# A helical minibinder for a Lactococcus DUF5082 protein

The starting design was a 67-residue minibinder whose two helices lay along the helices of its target, a DUF5082 domain-containing protein from Lactococcus. All structures and effects described here came from computation, with no experiment behind them.

Target sequence: MQRDRSADQRLELNRLISYKENQLDEFSQEKKNIQRQIEAYQNQMNHLFREEEETYYQAEQGGQKLGWSAETFREVRREIQNVSERQLGQLEQDYRNESNRIQEEIEMTHQERNQLPWD

Starting binder sequence: GPSLRKIEEAIIELNRQIQEAYTAFVRRLFGDDDEDEDIIEEAVSEFSSLSKEKVEAFQRLYREEER

The two are predicted to dock like this:
Amino acid sequence: MQRDRSADQRLELNRLISYKENQLDEFSQEKKNIQRQIEAYQNQMNHLFREEEETYYQAEQGGQKLGWSAETFREVRREIQNVSERQLGQLEQDYRNESNRIQEEIEMTHQERNQLPWD
Amino acid sequence: GPSLRKIEEAIIELNRQIQEAYTAFVRRLFGDDDEDEDIIEEAVSEFSSLSKEKVEAFQRLYREEER
Repeated sequence: MQRDRSADQRLELNRLISYKENQLDEFSQEKKNIQRQIEAYQNQMNHLFREEEETYYQAEQGGQKLGWSAETFREVRREIQNVSERQLGQLEQDYRNESNRIQEEIEMTHQERNQLPWD
Repeated sequence: GPSLRKIEEAIIELNRQIQEAYTAFVRRLFGDDDEDEDIIEEAVSEFSSLSKEKVEAFQRLYREEER
């Protein structure tokens, strides 16, 4: 009688553990996909920034005083680089915090299963 | 040069795509509960912050070079 009830409860707890483990895998892949998108954006922007900076450098070697134009471009470049780095850090922190929470839930579910009678 | 137009296009379109993917991700991560909506809005706002003044300054540079 008690044995049959505990067997059903163990099965349900094992299903819950499997569900949460699948959640972790899905979040890990989704985070990696977004991370790759941000990194591809950074690489593309860095390439374009370098090409445009070369234009300013060659004009300055030719005697042009670019002043506010070069300063403004470099400020915007810095802002874009800072934003994308912040995006990567925030994505990693969000993922890490929730992944840790789900792993704690899995551990507690294991402990609940281990406390069932007849186990 | 021609890189300025490509830079503007990337700022507007590519960053928008990343923001949309991130928003969908955090809604899945934190859930769709009313209690979580403020947390999601704060995260999305922090993720999406880009100085309006810097974007407008860049657009002026782009327009001046296109002469």

The binder's first helix ran from target Glu52 past Met45 and Tyr41 to Phe27. Its second helix returned along target Gln90, Glu79 and Phe73, ending near the loop that carries target Trp68. Each variant was compared with the baseline, the best design up to that point.

## The two ends of the interface

Predicted binding after Leu29Gln was on par with that of the baseline. At the end of the first helix, leucine had rested against target Phe27, Asp94 and Glu98, and glutamine kept Phe27 and Glu98. This partly charged patch seemed to accept a polar side chain.

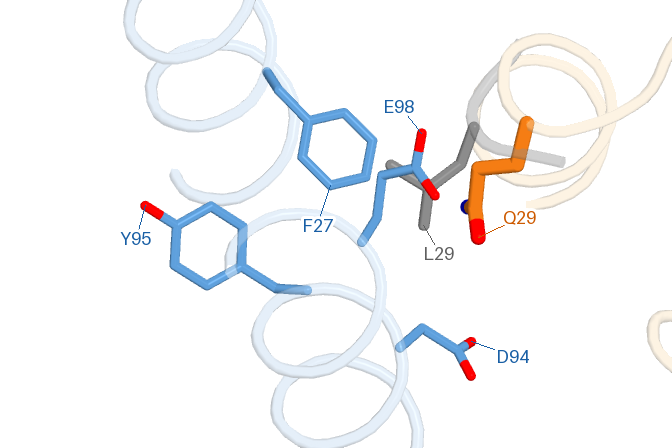
Leu29Gln beside target Phe27, Asp94, Tyr95 and Glu98, with the old side chain gray, the new one orange and target residues blue. Here and below, any dashes link polar atoms that lie close in one sampled model; the description keeps to bonds found in a majority of the models.

The computed binding call for Leu61Glu was a large loss. This leucine, late in the second helix, had nestled among target Trp68, Ser69, Thr72 and Phe73. The variant could not be placed reliably on the target, probably because burying a charge among aromatic rings is costly.

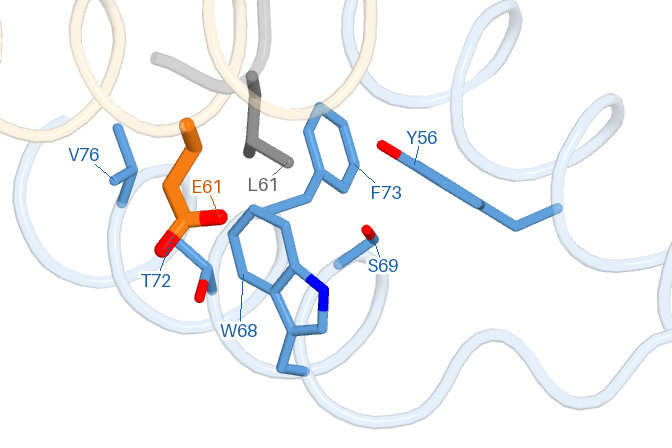
Leu61Glu laid onto the earlier design's pose, near target Trp68, Ser69, Thr72 and Phe73.

## Around target Gln90 and Asp94

The predicted outcome of Ala43Gly for engagement of the target was a loss. Alanine's backbone, in the second helix, had hydrogen-bonded to target Gln90. Glycine made no lasting contact, and binder Tyr22 and Phe47 also lost their bonds to Gln90. Its flexibility may have loosened the helix.

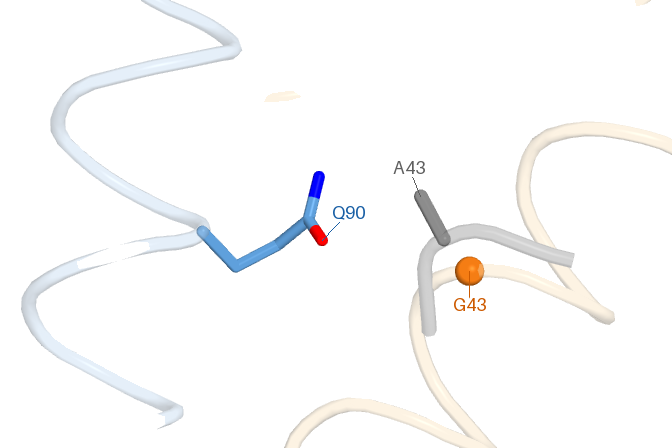
Ala43Gly next to target Gln90.

With Tyr22Gly and Phe25Val together, the binder's modelled hold was far weaker. In the first helix, Tyr22 had hydrogen-bonded to target Gln90 and Asp94, while Phe25 filled a site lined by target Phe27, Ile34, Leu91 and Tyr95. No trustworthy placement emerged. Removing both rings presumably left a hollow, though neither change was tested alone.

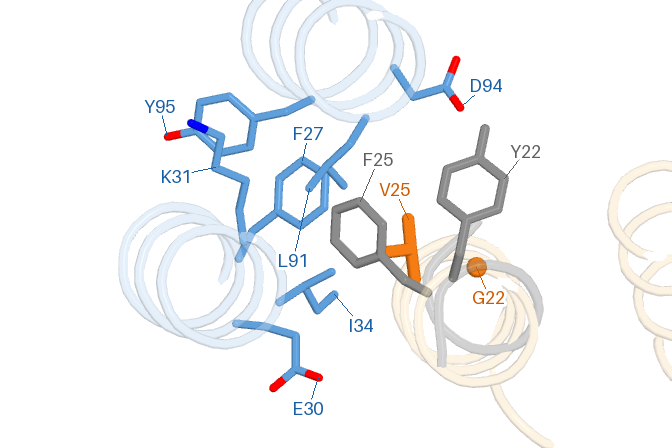
Tyr22Gly and Phe25Val among target Phe27, Ile34, Leu91, Asp94 and Tyr95.

The predicted interaction between the target and the Ala43His variant was essentially unaffected. The backbone bond to target Gln90 disappeared, but histidine reached target Asp94 and hydrogen-bonded to it. Unlike glycine, it supplied a replacement contact, which may have evened the trade.

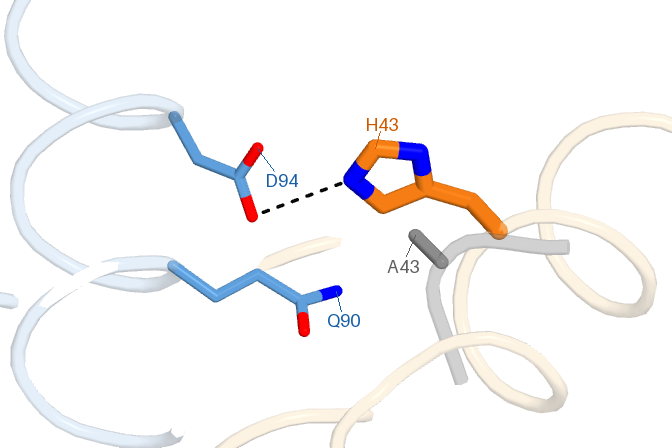
Ala43His with target Gln90 and Asp94.

Leu14Asp with Tyr22Ser was computed to be strongly unfavorable for binding, and the binding mode became uncertain. Leu14, midway along the first helix, had leaned on target Tyr41, a poor neighbour for a carboxylate. Serine kept a hydroxyl but was probably too short to reach target Gln90 and Asp94. Either change could have been responsible.

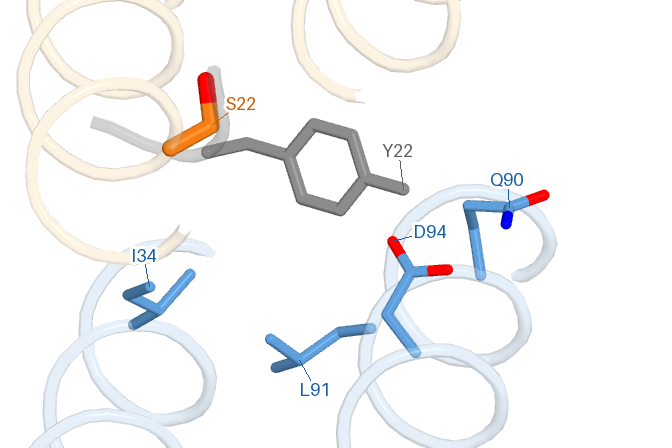
Tyr22Ser near target Ile34, Gln90, Leu91 and Asp94.

Predicted binding after Phe47Leu was worse than that of the baseline. This second-helix ring had lain against target Gln87 and Gln90, with a backbone hydrogen bond to the latter. Leucine kept only Gln87, suggesting that a broad, flat side chain covered these amides better.

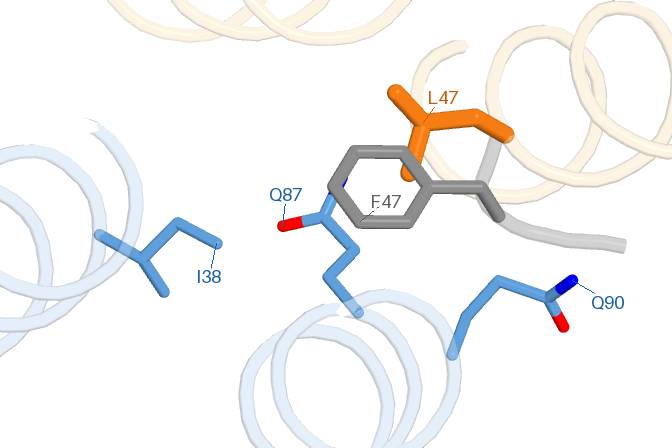
Phe47Leu beside target Ile38, Gln87 and Gln90.

## The central face and its flanks

The computed binding call for Ile11Met was a large gain, and this variant became the baseline. In the first helix, isoleucine had touched only target Ile80, whereas methionine also reached target Tyr41 and Met45. Its longer, unbranched chain plausibly bridged the hydrophobic space between the target's helices. The binder also shifted, bringing its Phe30 onto target Asp94 and changing several other contacts.

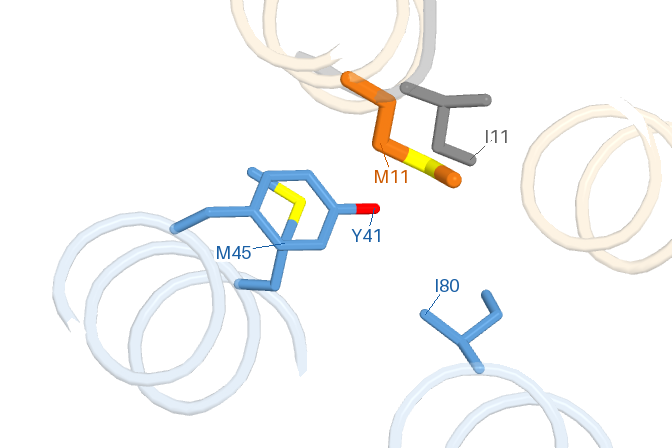
Ile11Met with target Tyr41, Met45 and Ile80.

Ser3Gly with Glu46Asn brought no real change in predicted engagement. Near the binder's amino terminus, glycine gave up serine's hydrogen bond to target Glu52. In the second helix, asparagine gained a backbone bond to target Gln90, which glutamate had only grazed. The effects may have been small or may have cancelled.

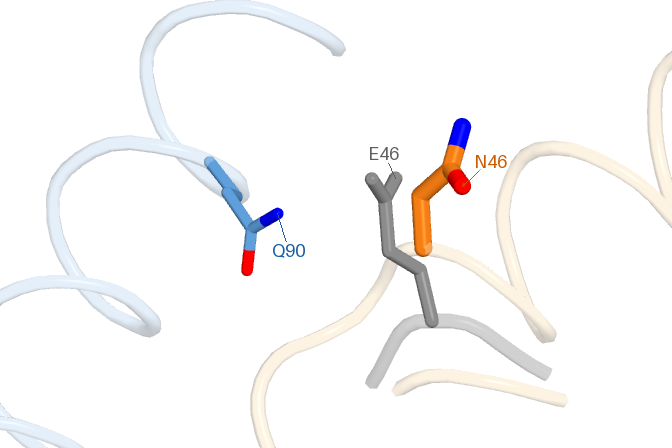
Glu46Asn next to target Gln90.

In the variant carrying Ile18Gln and Leu50Trp, the modelled hold was weaker. Ile18, in the first helix, had met target Gln37, Ile38 and Tyr41, and glutamine retained only Ile38. At position 50 in the second helix, tryptophan kept target Val83 but traded Arg86 and Gln87 for Ile80. Lost hydrophobic cover, awkward bulk or both could explain the result.

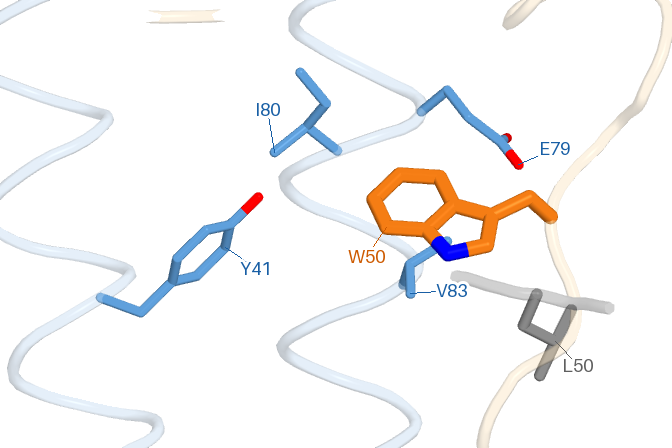
Leu50Trp near target Tyr41, Glu79, Ile80 and Val83, with the old binder laid onto the new pose.

The predicted interaction suffered with Phe30Ser and Lys54Ile. At the end of the first helix, serine lost phenylalanine's contacts with target Asp94 and Glu98. Since the shift, Lys54 in the second helix had stretched across target Tyr41, Ile80 and Val83 to hydrogen-bond with Ser84 and Gln87. Isoleucine, shorter and lacking a polar tip, kept only Ile80 and Val83. The two losses could not be separated.

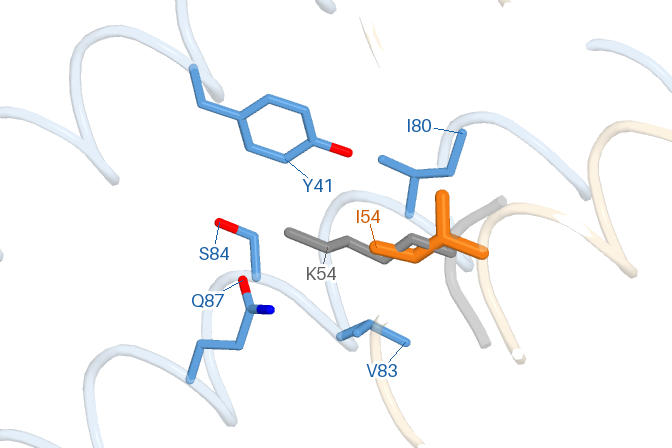
Lys54Ile among target Tyr41, Ile80, Val83, Ser84 and Gln87.

## The aromatic patches and the second helix

Phe25Trp with Arg28Trp was computed to be neutral for binding. Trp25 occupied much the same site as phenylalanine and added a hydrogen bond to the backbone of target Phe27. One turn along, Trp28 lay against target Glu26 and Glu30, where arginine had formed salt bridges. Extra surface may have offset the lost charge pairing.

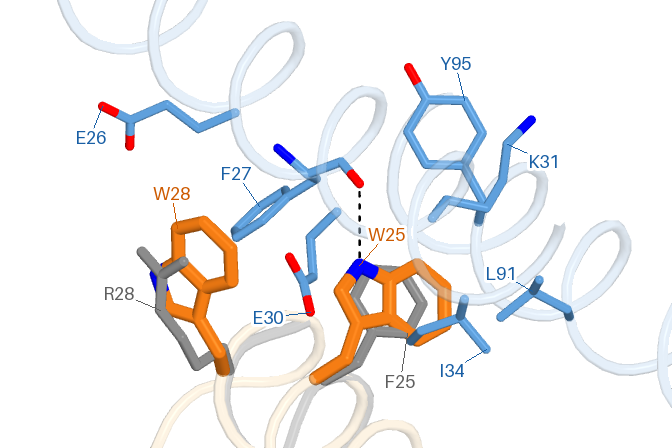
Phe25Trp and Arg28Trp with target Glu26, Phe27, Glu30, Ile34, Leu91 and Tyr95.

Predicted binding after Ala21Phe and Glu53Pro was far worse than that of the baseline. Phenylalanine, in the first helix, made fuller contact with target Ile34 and Gln37 than alanine had. Proline lost glutamate's salt bridge to target Arg86 and most of its contact with Val83. Proline disrupts helices, making it the likelier cause, although crowding at position 21 was not excluded.

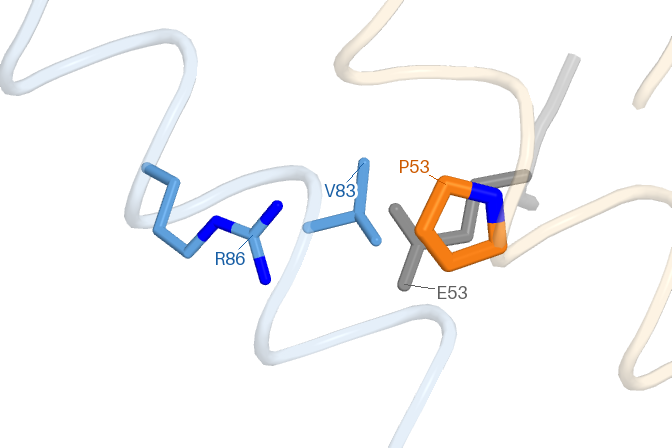
Glu53Pro beside target Val83 and Arg86.

The computed binding call for Ala10Tyr with Leu61Ser was a loss. Tyrosine, in the first helix, spread over target Gln44, Met45 and Leu48, a surface alanine had hardly reached. Serine kept target Trp68 but lost Phe73 and Val76. Taken with Leu61Glu, this suggested that position 61 needed hydrophobic bulk, though tyrosine's share was unknown.

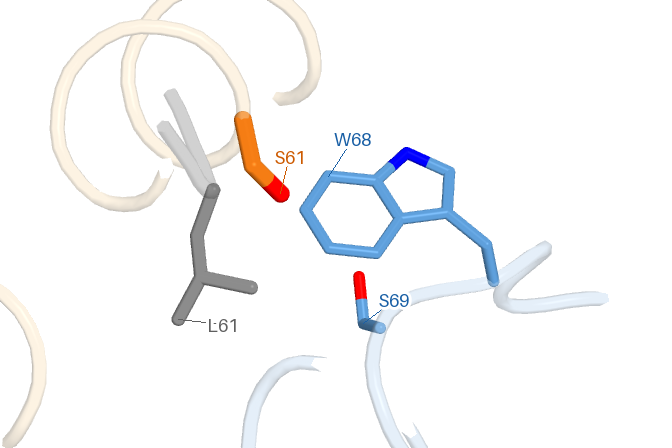
Leu61Ser near target Trp68 and Ser69, with the old binder laid onto the new pose.

The predicted outcome of Leu29Val with Phe58Gln was a large loss of engagement. Valine kept target Phe27 and Glu98, just as the tolerated glutamine had earlier. That cast suspicion on position 58 in the second helix, where glutamine abandoned target Phe49 and Ile80 and hydrogen-bonded to Tyr41. A polar group probably suited this greasy site poorly.

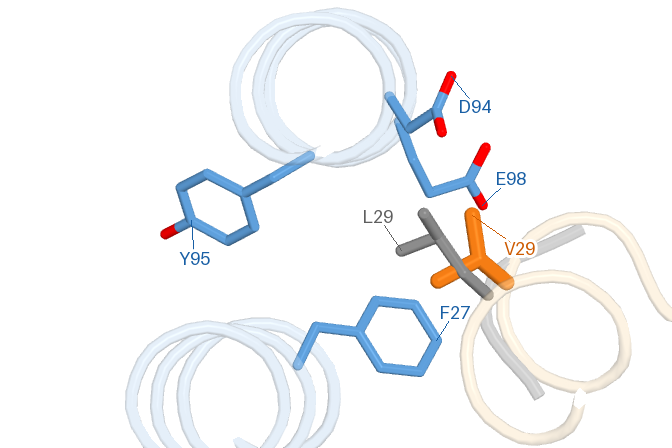
Leu29Val with target Phe27, Asp94, Tyr95 and Glu98.

In the Ala57Met variant, the modelled hold was about the same. Methionine reached from the second helix to target Glu79 and Ile80, which alanine had only brushed. Neighbouring binder Phe58 lost Ile80, however, so contact may simply have been redistributed.

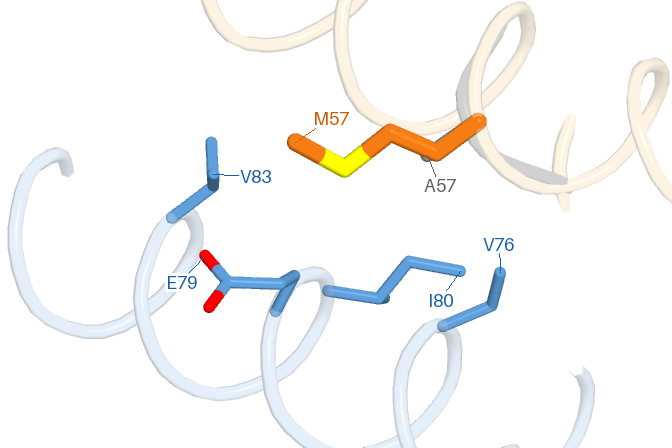
Ala57Met near target Val76, Glu79, Ile80 and Val83.

The predicted interaction benefited from Ser3Gly with Leu50Met, and both changes entered the baseline. Glycine again lost the bond to target Glu52. Methionine kept leucine's contacts with target Val83, Arg86 and Gln87 and extended to Gln90. Its flexible chain seemed the likelier contributor, since Ser3Gly had appeared in a neutral pair, but neither change was isolated.

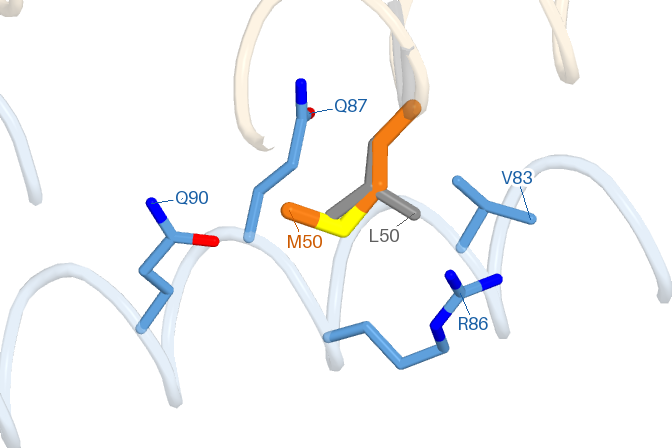
Leu50Met along target Val83, Arg86, Gln87 and Gln90.

Ala10Glu with Phe58Leu was computed to be neutral for binding. Glutamate hydrogen-bonded to target Gln44 and lay against Leu48, improving on alanine's faint contact. Leucine only skimmed target Phe49 and Val76 and lost Ile80. It may have been tolerated because it remained hydrophobic, or because glutamate compensated.

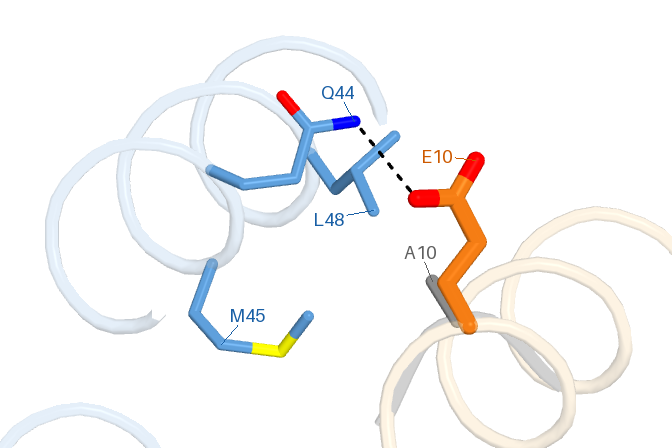
Ala10Glu beside target Gln44, Met45 and Leu48.

## The final design and the target's preferences

The best design carried Ser3Gly, Ile11Met and Leu50Met. Its interface was modelled with confidence, and its predicted binding was far better than that of the start.

Final binder sequence: GPGLRKIEEAMIELNRQIQEAYTAFVRRLFGDDDEDEDIIEEAVSEFSSMSKEKVEAFQRLYREEER

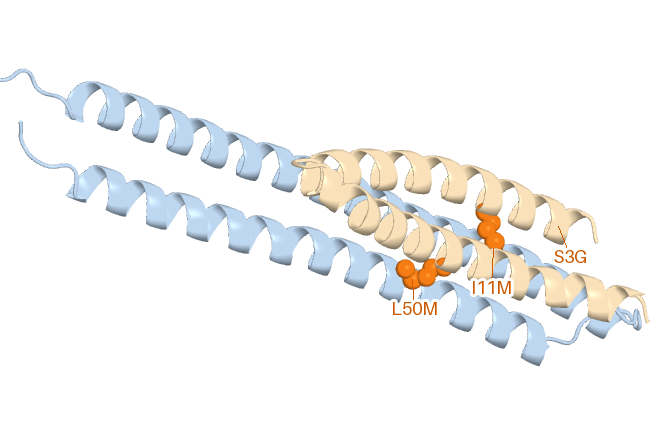
The whole final complex, with the target pale blue, the binder pale orange and the side chains that differ from the start as orange spheres.

The predictions favored long, flexible hydrophobic side chains in the middle of the interface: most clearly binder Met11 against target Met45 and Ile80, and more tentatively Met50 along target Val83 to Gln90. They also favored keeping binder Phe47 against target Gln87 and Leu61 against target Trp68 and Phe73.

Evidence from paired changes supported aromatic rings at binder positions 22 and 25, near target Leu91, and nonpolar residues at 14, 18 and 58. It also supported keeping binder Glu53 opposite target Arg86, and Lys54 with its reach to target Ser84 and Gln87. Binder positions 3, 29 and 57 appeared more permissive.

The changes to avoid, by these predictions, were charged or polar groups at hydrophobic sites, shrinking the large aromatics, and glycine or proline within the second helix. Added contact alone did not reliably improve predicted binding.